# An antibody Fv against an Aha1-like domain from Nitrobacteraceae

The starting design was an antibody Fv that sat mainly across two loops and a neighbouring helix of its target, an Activator of Hsp90 ATPase homologue 1/2-like C-terminal domain-containing protein from Nitrobacteraceae. Every structure and every verdict on binding was computed rather than measured.

Target sequence: MPLSANPLPVAERELVITRTFDAPRELVFKLWTDPKHAMHWWGPTHHPAVEMHMDVRIGGKWRNCLKSVEDGIEIWQYGVFKEIVPPSTLVFTFMWEQNRFLEHPTIETLVSITFEDRGDKTLMTMRQSPFHAIGDRDGHGEGWNSTFDRLADYVVQMVARDVQGS

Starting design: VH: QVQLVQSGAEVKKPGASVKVSCKASGYTFRMDLINWVRQAPGQGLEWMGEIGPDVGSTYYDEKFQGRVTMTRDTSISTAYMELSRLRSDDTAVYYCARPSWGGGNYFAYWGQGTTVTVSS VL: DIQMTQSPSFLSASVGDRVTITCRASQSISNDLAWYQQKPEKAPKRLIVKASYLLSGVPSRFSGSGSGTEFTLTISSLQPEDFATYYCQQGKSRSPTFGQGTKLEIK

In silico complex, binder last:
Amino acid sequence: MPLSANPLPVAERELVITRTFDAPRELVFKLWTDPKHAMHWWGPTHHPAVEMHMDVRIGGKWRNCLKSVEDGIEIWQYGVFKEIVPPSTLVFTFMWEQNRFLEHPTIETLVSITFEDRGDKTLMTMRQSPFHAIGDRDGHGEGWNSTFDRLADYVVQMVARDVQGS
Amino acid sequence: QVQLVQSGAEVKKPGASVKVSCKASGYTFRMDLINWVRQAPGQGLEWMGEIGPDVGSTYYDEKFQGRVTMTRDTSISTAYMELSRLRSDDTAVYYCARPSWGGGNYFAYWGQGTTVTVSS
Amino acid sequence: DIQMTQSPSFLSASVGDRVTITCRASQSISNDLAWYQQKPEKAPKRLIVKASYLLSGVPSRFSGSGSGTEFTLTISSLQPEDFATYYCQQGKSRSPTFGQGTKLEIK
């Protein structure tokens, strides 16, 4: 494919999202790497995950199924874990199952996530690249931001359960 | 929710051109493949082509090659279909449509339709 | 192009009847087939995708079956709101094509 022509500068081909969560990074990292937890927050509000599979090790595969709340149509996304450094770093490849609504063939991206201590909170930074079209990058941004709103809510639930159980 | 709102009815003479607009609103515009489908009076549905969401790549049905031009203006979330060298058998309702996110080649959202009448 | 042929083109039935509409593809389309309902002066509405997957909000009296080249839409007990034109559509190729339609009228 002629994507080697690179119509976008590198900075425009990268998605960067930064969020602060009200929990220690050990908890936030666990919520990313335990499929029983990830199933509760992964996916945008209108397409939440309904299946979550993770072999959480370097070279391990992950896949999940997002399902539309409107019409029940399902789509799979999948990838491979590349780096796992608890509680600070998670890196995995990311691909959608082939779907003609994407203007280009499905392209593999790399998702890199860092978790930094900020007192009793976590600063999470997610980077995803490369995108070959700004619309695709921005669409992923909308999806991830909705997903991270759900993660923020789930973090609050998990912290509240821990406090009450203690 | 996704909505597609099309421009109003058009009456044209043979040999003219018509340009129909389709304004998208809702959560998922950035990922839309806008498709155009027409329906002549008393007839079935006929797919005309598609235009992609970002760079505006187009793919037209063979029947319309050379007469149809699909464009878009992402700053106002609007797609356009222009059909040139109109003839009486181009009289039809023209729909814009798109799949749901992840929905494959199945059109979840349709505009209200634009009636184009070609007559002398 | 993949041609889609529906039968019958026209069907007259009564409320409560079981109705079957068939769709034939000119070549295998696996399960990449959708069914639409269209009422007069309205845009089509999706009923079924992937040959047999009933979409949310569609009554359970609708069902779809088939694969390859032969597909069937069944309405198990016809209701007054079901009188409409039904279209099949293949989604396998980049140029989707529709069947010519089946008009379902009240007897």
């Amino acid at each position: 494919m002629p994507l080697s022509a690179n119509p976008l500068p590198v900075a425009e081909r990268e998605l960067v999202i930064t969020r602060t969560f009200d929990a220690p990074r050990e908890l936030v990292f666990k919520l990313w790497t335990d499929p029983k937890h990830a199933m509760h927050w992964w996916g945008p509000t209108h397409h939440p995950a309904v299946e979550m599979h993770m072999d959480v090790r370097i070279g391990g595969k992950w896949r999940n199924c997002l399902k539309s709340v409107e019409d029940g149509i399902e789509i799979w996304q999948y990838g491979v874990f590349k780096e796992i450094v608890p509680p600070s770093t998670l890196v995995f490849t990311f691909m959608w199952e082939q779907n003609r609504f994407l203007e280009h063939p499905t392209i593999e991206t790399l998702v890199s996530i860092t978790f930094e201590d900020r007192g009793d909170k976590t600063l999470m930074t997610m980077r995803q690249s490369p995108f070959h079209a700004i619309g695709d990058r921005d669409g992923h941004g909308e999806g991830w931001n909705s997903t991270f709103d759900r993660l923020a809510d789930y973090v609050v639930q998990m912290v509240a359960r821990d406090v009450q159980g203690s | 929710q996704v909505q597609l709102v099309q421009s109003g009815a058009e009456v044209k003479k043979p040999g003219a051109s018509v340009k129909v607009s389709c304004k998208a609103s809702g959560y998922t515009f950035r990922m839309d493949l806008i498709n155009w489908v027409r329906q002549a009076p008393g007839q079935g549905l006929e797919w005309m082509g598609e235009i992609g969401p970002d760079v505006g790549s187009t793919y037209y049905d063979e029947k319309f090659q050379g007469r149809v031009t699909m464009t878009r203006d992402t700053s106002i979330s609007t797609a356009y279909m222009e059909l040139s060298r109109l003839r009486s058998d181009d009289t039809a309702v023209y729909y814009c449509a798109r799949p749901s996110w992840g929905g494959g080649n199945y059109f979840a959202y349709w505009g209200q339709g634009t009636t184009v009448t070609v007559s002398s | 192009d993949i041609q889609m042929t529906q039968s019958p083109s026209f069907l007259s039935a009564s409320v409560g009847d079981r109705v079957t509409i068939t769709c034939r593809a000119s070549q295998s389309i696996s399960n990449d087939l959708a069914w639409y309902q269209q009422k007069p002066e309205k845009a089509p509405k999706r009923l079924i995708v992937k040959a047999s997957y009933l979409l949310s909000g569609v009554p359970s009296r609708f069902s779809g079956s088939g694969s390859g080249t032969e597909f069937t839409l069944t309405i198990s007990s016809l209701q007054p709101e079901d009188f409409a034109t039904y279209y099949c559509q293949q989604g396998k190729s980049r140029s989707p094509t529709f069947g010519q339609g089946t008009k379902l009228e009240i007897k």

HC and LC mark the antibody's heavy and light chains. Numbering runs sequentially along each chain and follows no antibody convention.

On one target loop, Asp71 formed a salt bridge with LC Arg46 and a hydrogen bond with HC Ser100. On the other, Arg100 paired with HC Glu50, and Phe101 lay against HC Leu33. Between them, HC Trp101 occupied a largely hydrophobic patch, while HC Asp54 met the start of the helix.

## CDR-H1 and the helix edge

Round 1 combined HC R30T and HC L33E. Arg30 had grazed target Gly139, and Leu33 had rested on target Phe101. The prediction was reduced binding, and the starting design remained the parent sequence. The variant could not be placed reliably, so its contacts were unknown. A carboxylate was probably a poor partner for an aromatic ring, but the effects of the two replacements could not be separated.

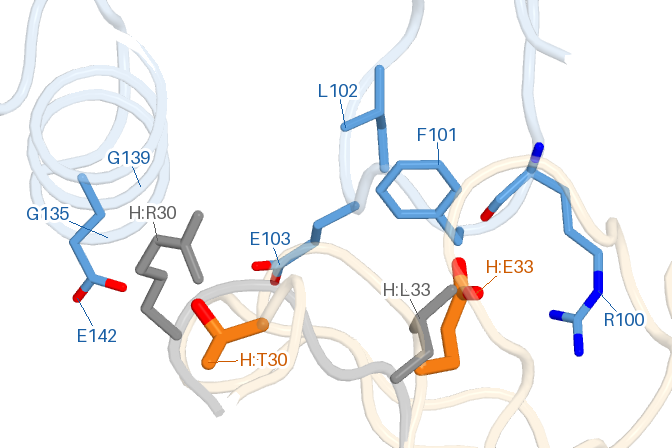
HC R30T and L33E are overlaid on the parent pose near target Phe101 and Gly139, with old side chains gray, new ones orange and target residues blue. Here and below, any dashes link polar atoms that lie close in one sampled model; only those that persist from model to model count as bonds in the text.

Round 2 made HC Y27H, at a tyrosine that had brushed target Pro44, Glu142 and Gly143. The variant's modelled grip loosened greatly, and it was set aside. No dependable pose emerged. Such light contacts hardly explained the loss, although the tyrosine may have supported the shape of CDR-H1.

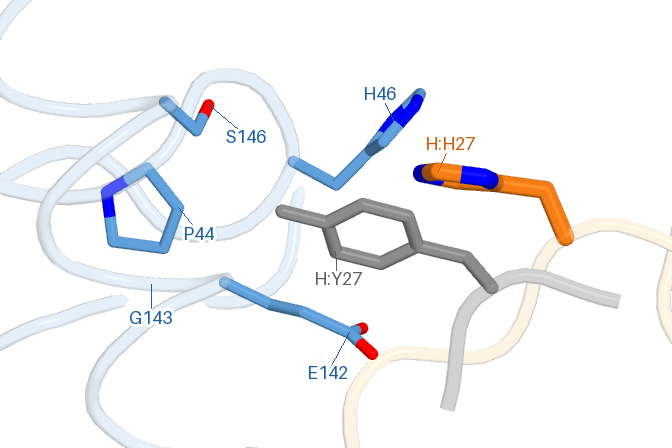
HC Y27H is overlaid on the parent pose beside target Pro44, Glu142 and Gly143.

## CDR-H2 around target Glu103

Round 3 introduced HC D54G. The aspartate had lain against target Ala133, Ile134 and Gly135, hydrogen bonding to the backbone of the latter two, while its own backbone bonded to target Glu103. Against the parent sequence, the computed outcome was strongly negative for binding. The new arrangement was uncertain. Aspartate suits the exposed amide groups at the start of a helix, and glycine presumably forfeited that cap.

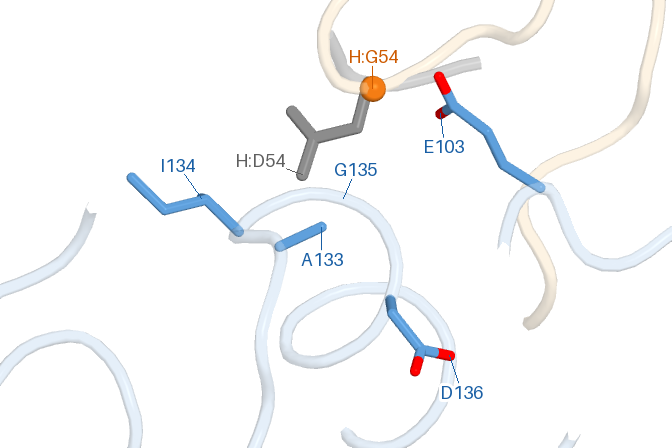
HC D54G is superimposed on the parent pose near target Glu103, Ile134 and Gly135.

Round 4 tested HC G56A, at a glycine that had only skimmed target Glu103. All told, the variant was predicted to bind much more weakly. It yielded no trustworthy contacts. Glycine can adopt backbone angles that are costly for alanine, so the added methyl group may have strained the CDR-H2 turn.

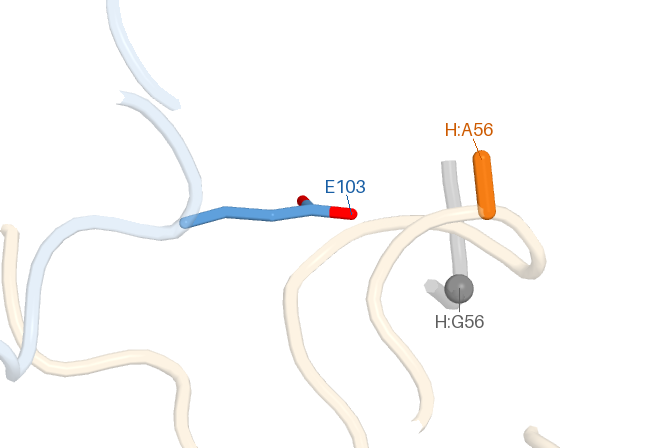
HC G56A is superimposed on the parent pose beside target Glu103.

In round 5, HC G52H changed another glycine in faint contact with target Glu103. The replacement likely disfavored complex formation by a wide margin, and the parent sequence kept its CDR-H2. With no secure pose, the cause stayed open, though an imidazole ring may have been too bulky for this spot.

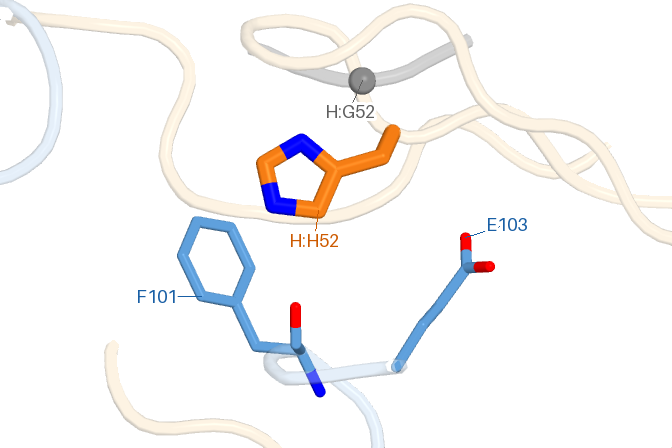
HC G52H is shown with target Phe101 and Glu103.

## The rim and supports of the binding surface

Round 6 paired HC N35Y in CDR-H1 with LC L55Y in CDR-L2. Asn35 had made no lasting contact with the target, whereas Leu55 had leaned on target Asp71. The predicted call was reduced binding, and neither replacement was kept. The tyrosines could not be located with confidence. Either ring might have crowded its neighbours.

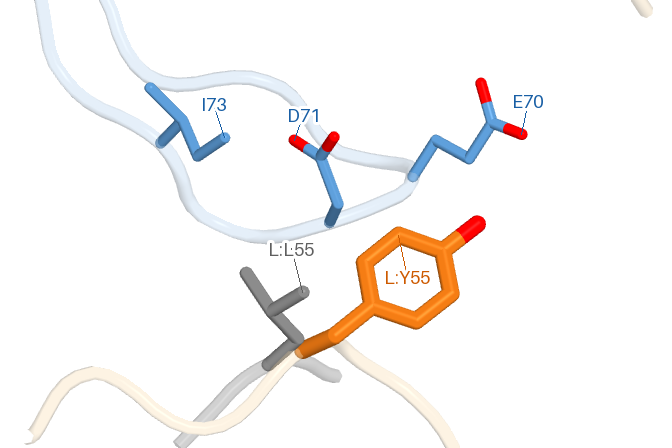
LC L55Y is laid onto the parent pose near target Glu70, Asp71 and Ile73.

Round 7 changed that asparagine alone, with HC N35S. The variant's grip was predicted to loosen sharply, so Asn35 stayed. There was neither a reliable pose nor a known contact to explain this. Since both variants at this position fared poorly, asparagine may have supplied hydrogen bonds within the Fv that braced its loops.

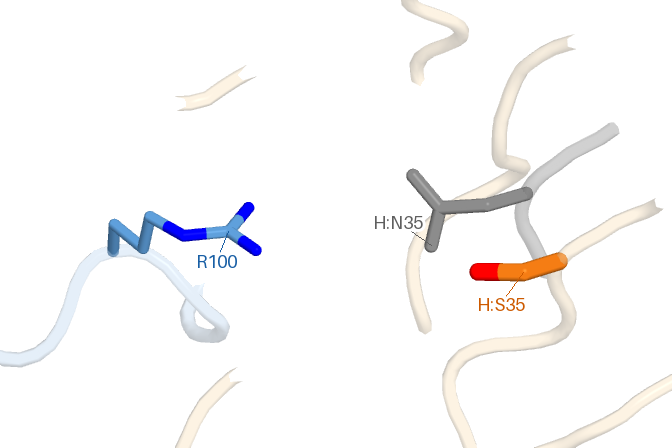
HC N35S is shown with target Arg100.

Round 8 made HC R30N, at the arginine bordering target Gly139. On balance, the variant was expected to bind more weakly, and it was dropped. Its contacts were unresolved. Like threonine in round 1, asparagine removed a positive charge, which may have complemented the acidic target helix around Asp138 and Glu142.

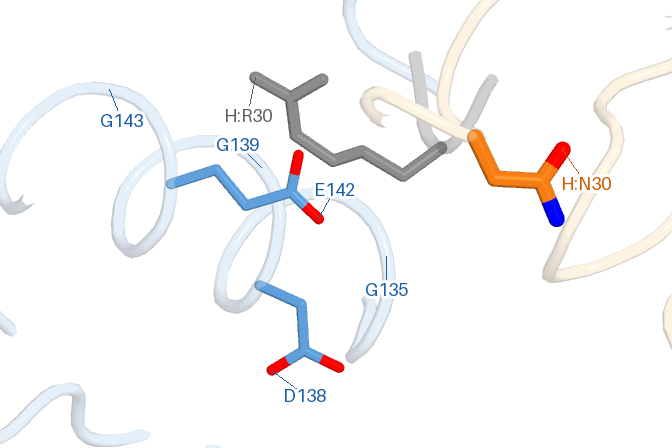
HC R30N is shown with target Asp138, Gly139 and Glu142.

## Heavy-chain contacts with the target loops and helix

Round 9 joined HC S100Y and HC F107G in CDR-H3. Ser100 had hydrogen bonded to target Asp71, while Phe107 had no persistent partner on the target. Together they were predicted to disfavor complex formation heavily, and both were discarded. No credible pose resulted. Tyrosine may have been too long to preserve the hydrogen bond, or glycine may have hollowed out the base of the loop.

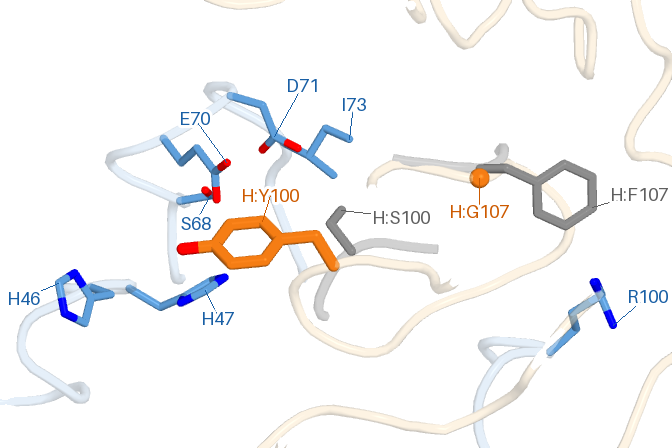
HC S100Y and F107G are overlaid on the parent pose near target His47, Asp71 and Arg100.

Round 10 tried HC D54W, at the aspartate bonded to the backbone of target Ile134 and Gly135. The computed result was strongly negative for binding relative to the parent sequence. The tryptophan's position was uncertain. With both a tiny and a bulky substitute rejected, the carboxylate's hydrogen bonds seemed to matter more than filling space.

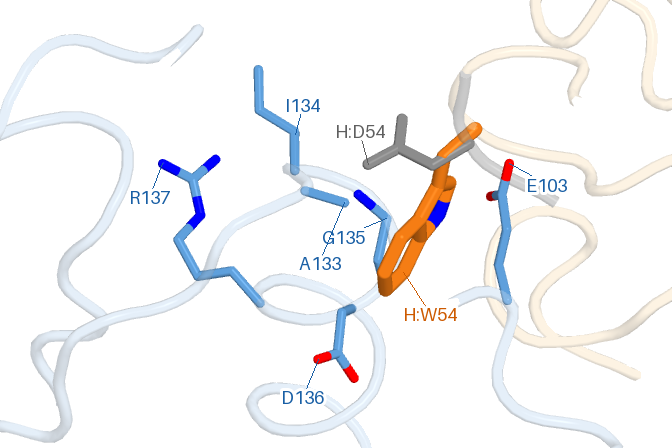
HC D54W is overlaid on the parent pose beside target Ala133, Ile134 and Gly135.

Round 11 used HC L33V to shorten the leucine lying against target Phe101. Overall, the variant was modelled as binding far more weakly, and leucine was retained. No firm contacts could be assigned, but valine, which branches closer to the backbone, may have fallen short of the ring. Why the double replacement containing HC L33E had cost less remained unexplained.

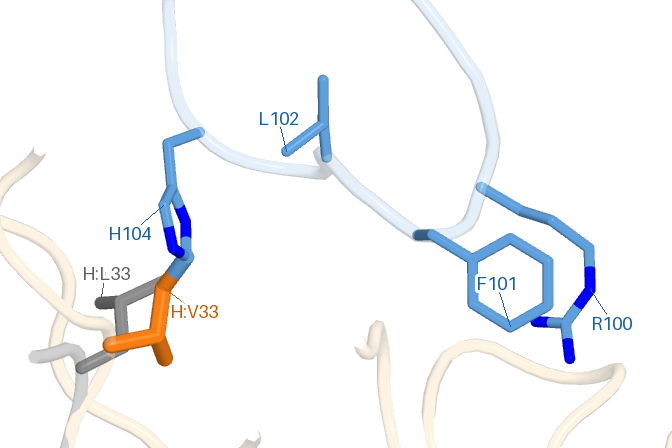
HC L33V is shown with target Arg100, Phe101 and Leu102.

## The hydrophobic patch and its flanks

Round 12 made HC W101F. The tryptophan had nestled against target His47, Leu66, Ile75, Trp96 and Phe101. This replacement likely favored complex formation, and the variant became the parent sequence.

The phenylalanine touched target Ile75 and Trp96, and the Fv shifted. The HC Phe29 backbone gained a hydrogen bond to target His140, HC Asp54 gained one to target His104, and HC Asn105 settled against target Phe101. Meanwhile, HC Asp54 released target Gly135, and LC Val49 left target Ile73. The smaller ring may have let the surrounding loops seat better while preserving aromatic packing.

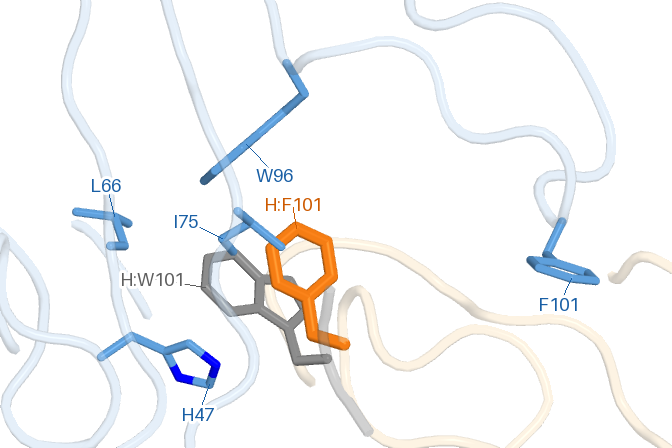
HC W101F is shown among target His47, Leu66, Ile75, Trp96 and Phe101.

Round 13 added HC D32F and LC S56Y. In the parent sequence, Asp32 had just reached target Leu102, and Ser56 had rested on target Glu70, their backbones joined by a hydrogen bond. The predicted grip tightened greatly, and both replacements were carried forward.

HC Phe32 met target Phe101, while LC Tyr56 spread over target Lys67 and Val69 through Gly72, with a main-chain hydrogen bond to Asp71. The pose moved again. HC Thr28 bonded to target Glu142 and HC Met31 contacted target Leu102 and Gly139, as HC Phe29 withdrew from target Pro44, Trp96 and His140. Exchanging a charge for a ring beside nonpolar residues plausibly helped, as did wider coverage of the loop, but neither replacement was tested alone.

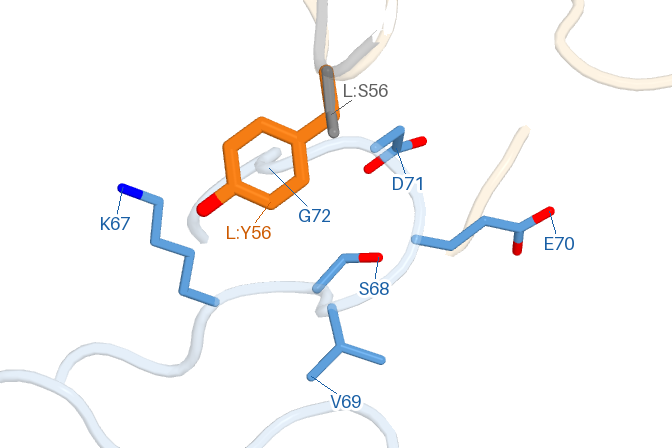
LC S56Y is shown along target Lys67 to Gly72, with the old binder laid onto the new pose.

Round 14 combined HC F101V with LC R94D in CDR-L3. HC Phe101 had by then been touching target His47, Ile75, Trp96 and Phe101, and LC Arg94 had stood near the similarly charged target Arg100. Compared with the parent sequence, the computed outcome was strongly negative for binding, and the pair was rejected. No reliable pose was obtained. Valine may have underfilled the patch, outweighing any relief of repulsion, although the aspartate could also have done harm.

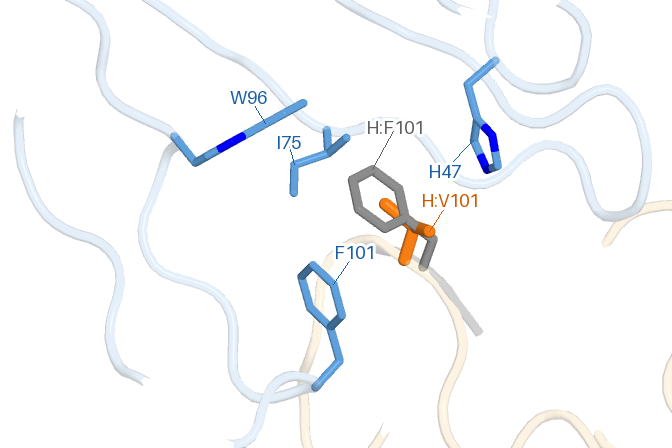
HC F101V is superimposed on the parent pose among target His47, Ile75, Trp96 and Phe101.

Round 15 introduced HC G102W, at a glycine whose backbone had hydrogen bonded to target Asn99. The replacement was expected to disfavor complex formation severely, and glycine stayed. The new contacts could not be determined. An indole here may have clashed with the target or bent CDR-H3 out of register.

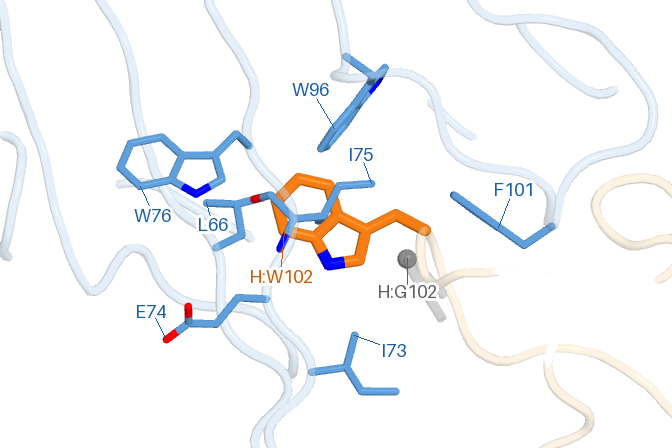
HC G102W is superimposed on the parent pose near target Ile73, Ile75 and Trp96.

## What the target favored

The best design of the series carried HC W101F, HC D32F and LC S56Y. Its predicted binding ranked far above that of the start, and its interface was modelled with moderate confidence.

Final design: VH: QVQLVQSGAEVKKPGASVKVSCKASGYTFRMFLINWVRQAPGQGLEWMGEIGPDVGSTYYDEKFQGRVTMTRDTSISTAYMELSRLRSDDTAVYYCARPSFGGGNYFAYWGQGTTVTVSS VL: DIQMTQSPSFLSASVGDRVTITCRASQSISNDLAWYQQKPEKAPKRLIVKASYLLYGVPSRFSGSGSGTEFTLTISSLQPEDFATYYCQQGKSRSPTFGQGTKLEIK

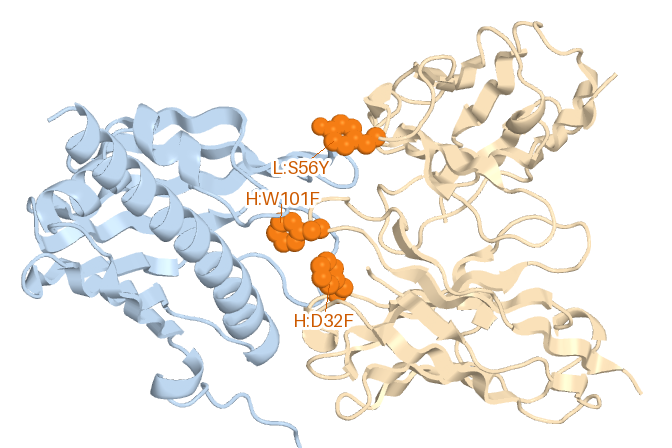
The whole final complex is shown with the target pale blue, the binder pale orange and side chains that differ from the start as orange spheres.

The predictions favored a nonpolar centre, with phenylalanine at HC 101 against target Ile75 and Trp96, and leucine at HC 33 against target Phe101. They also favored, as a pair, phenylalanine at HC 32 beside that same target ring and tyrosine at LC 56 across the acidic loop. Polar contacts surrounded this centre, notably aspartate at HC 54 at the start of the helix. The salt bridges from HC Glu50 to target Arg100 and LC Arg46 to target Asp71 persisted, though neither was tested, as did the hydrogen bond from HC Ser100 to target Asp71.

The predictions argued against adding side chains at HC Gly52, Gly56 or Gly102, and against disturbing HC Tyr27, Arg30 or Asn35, however little those residues touched the target. Variants with a charge at HC 33, a small aliphatic residue at HC 101, or a bulky HC 100 together with glycine at HC 107 also ranked lower, although that evidence came only from paired replacements.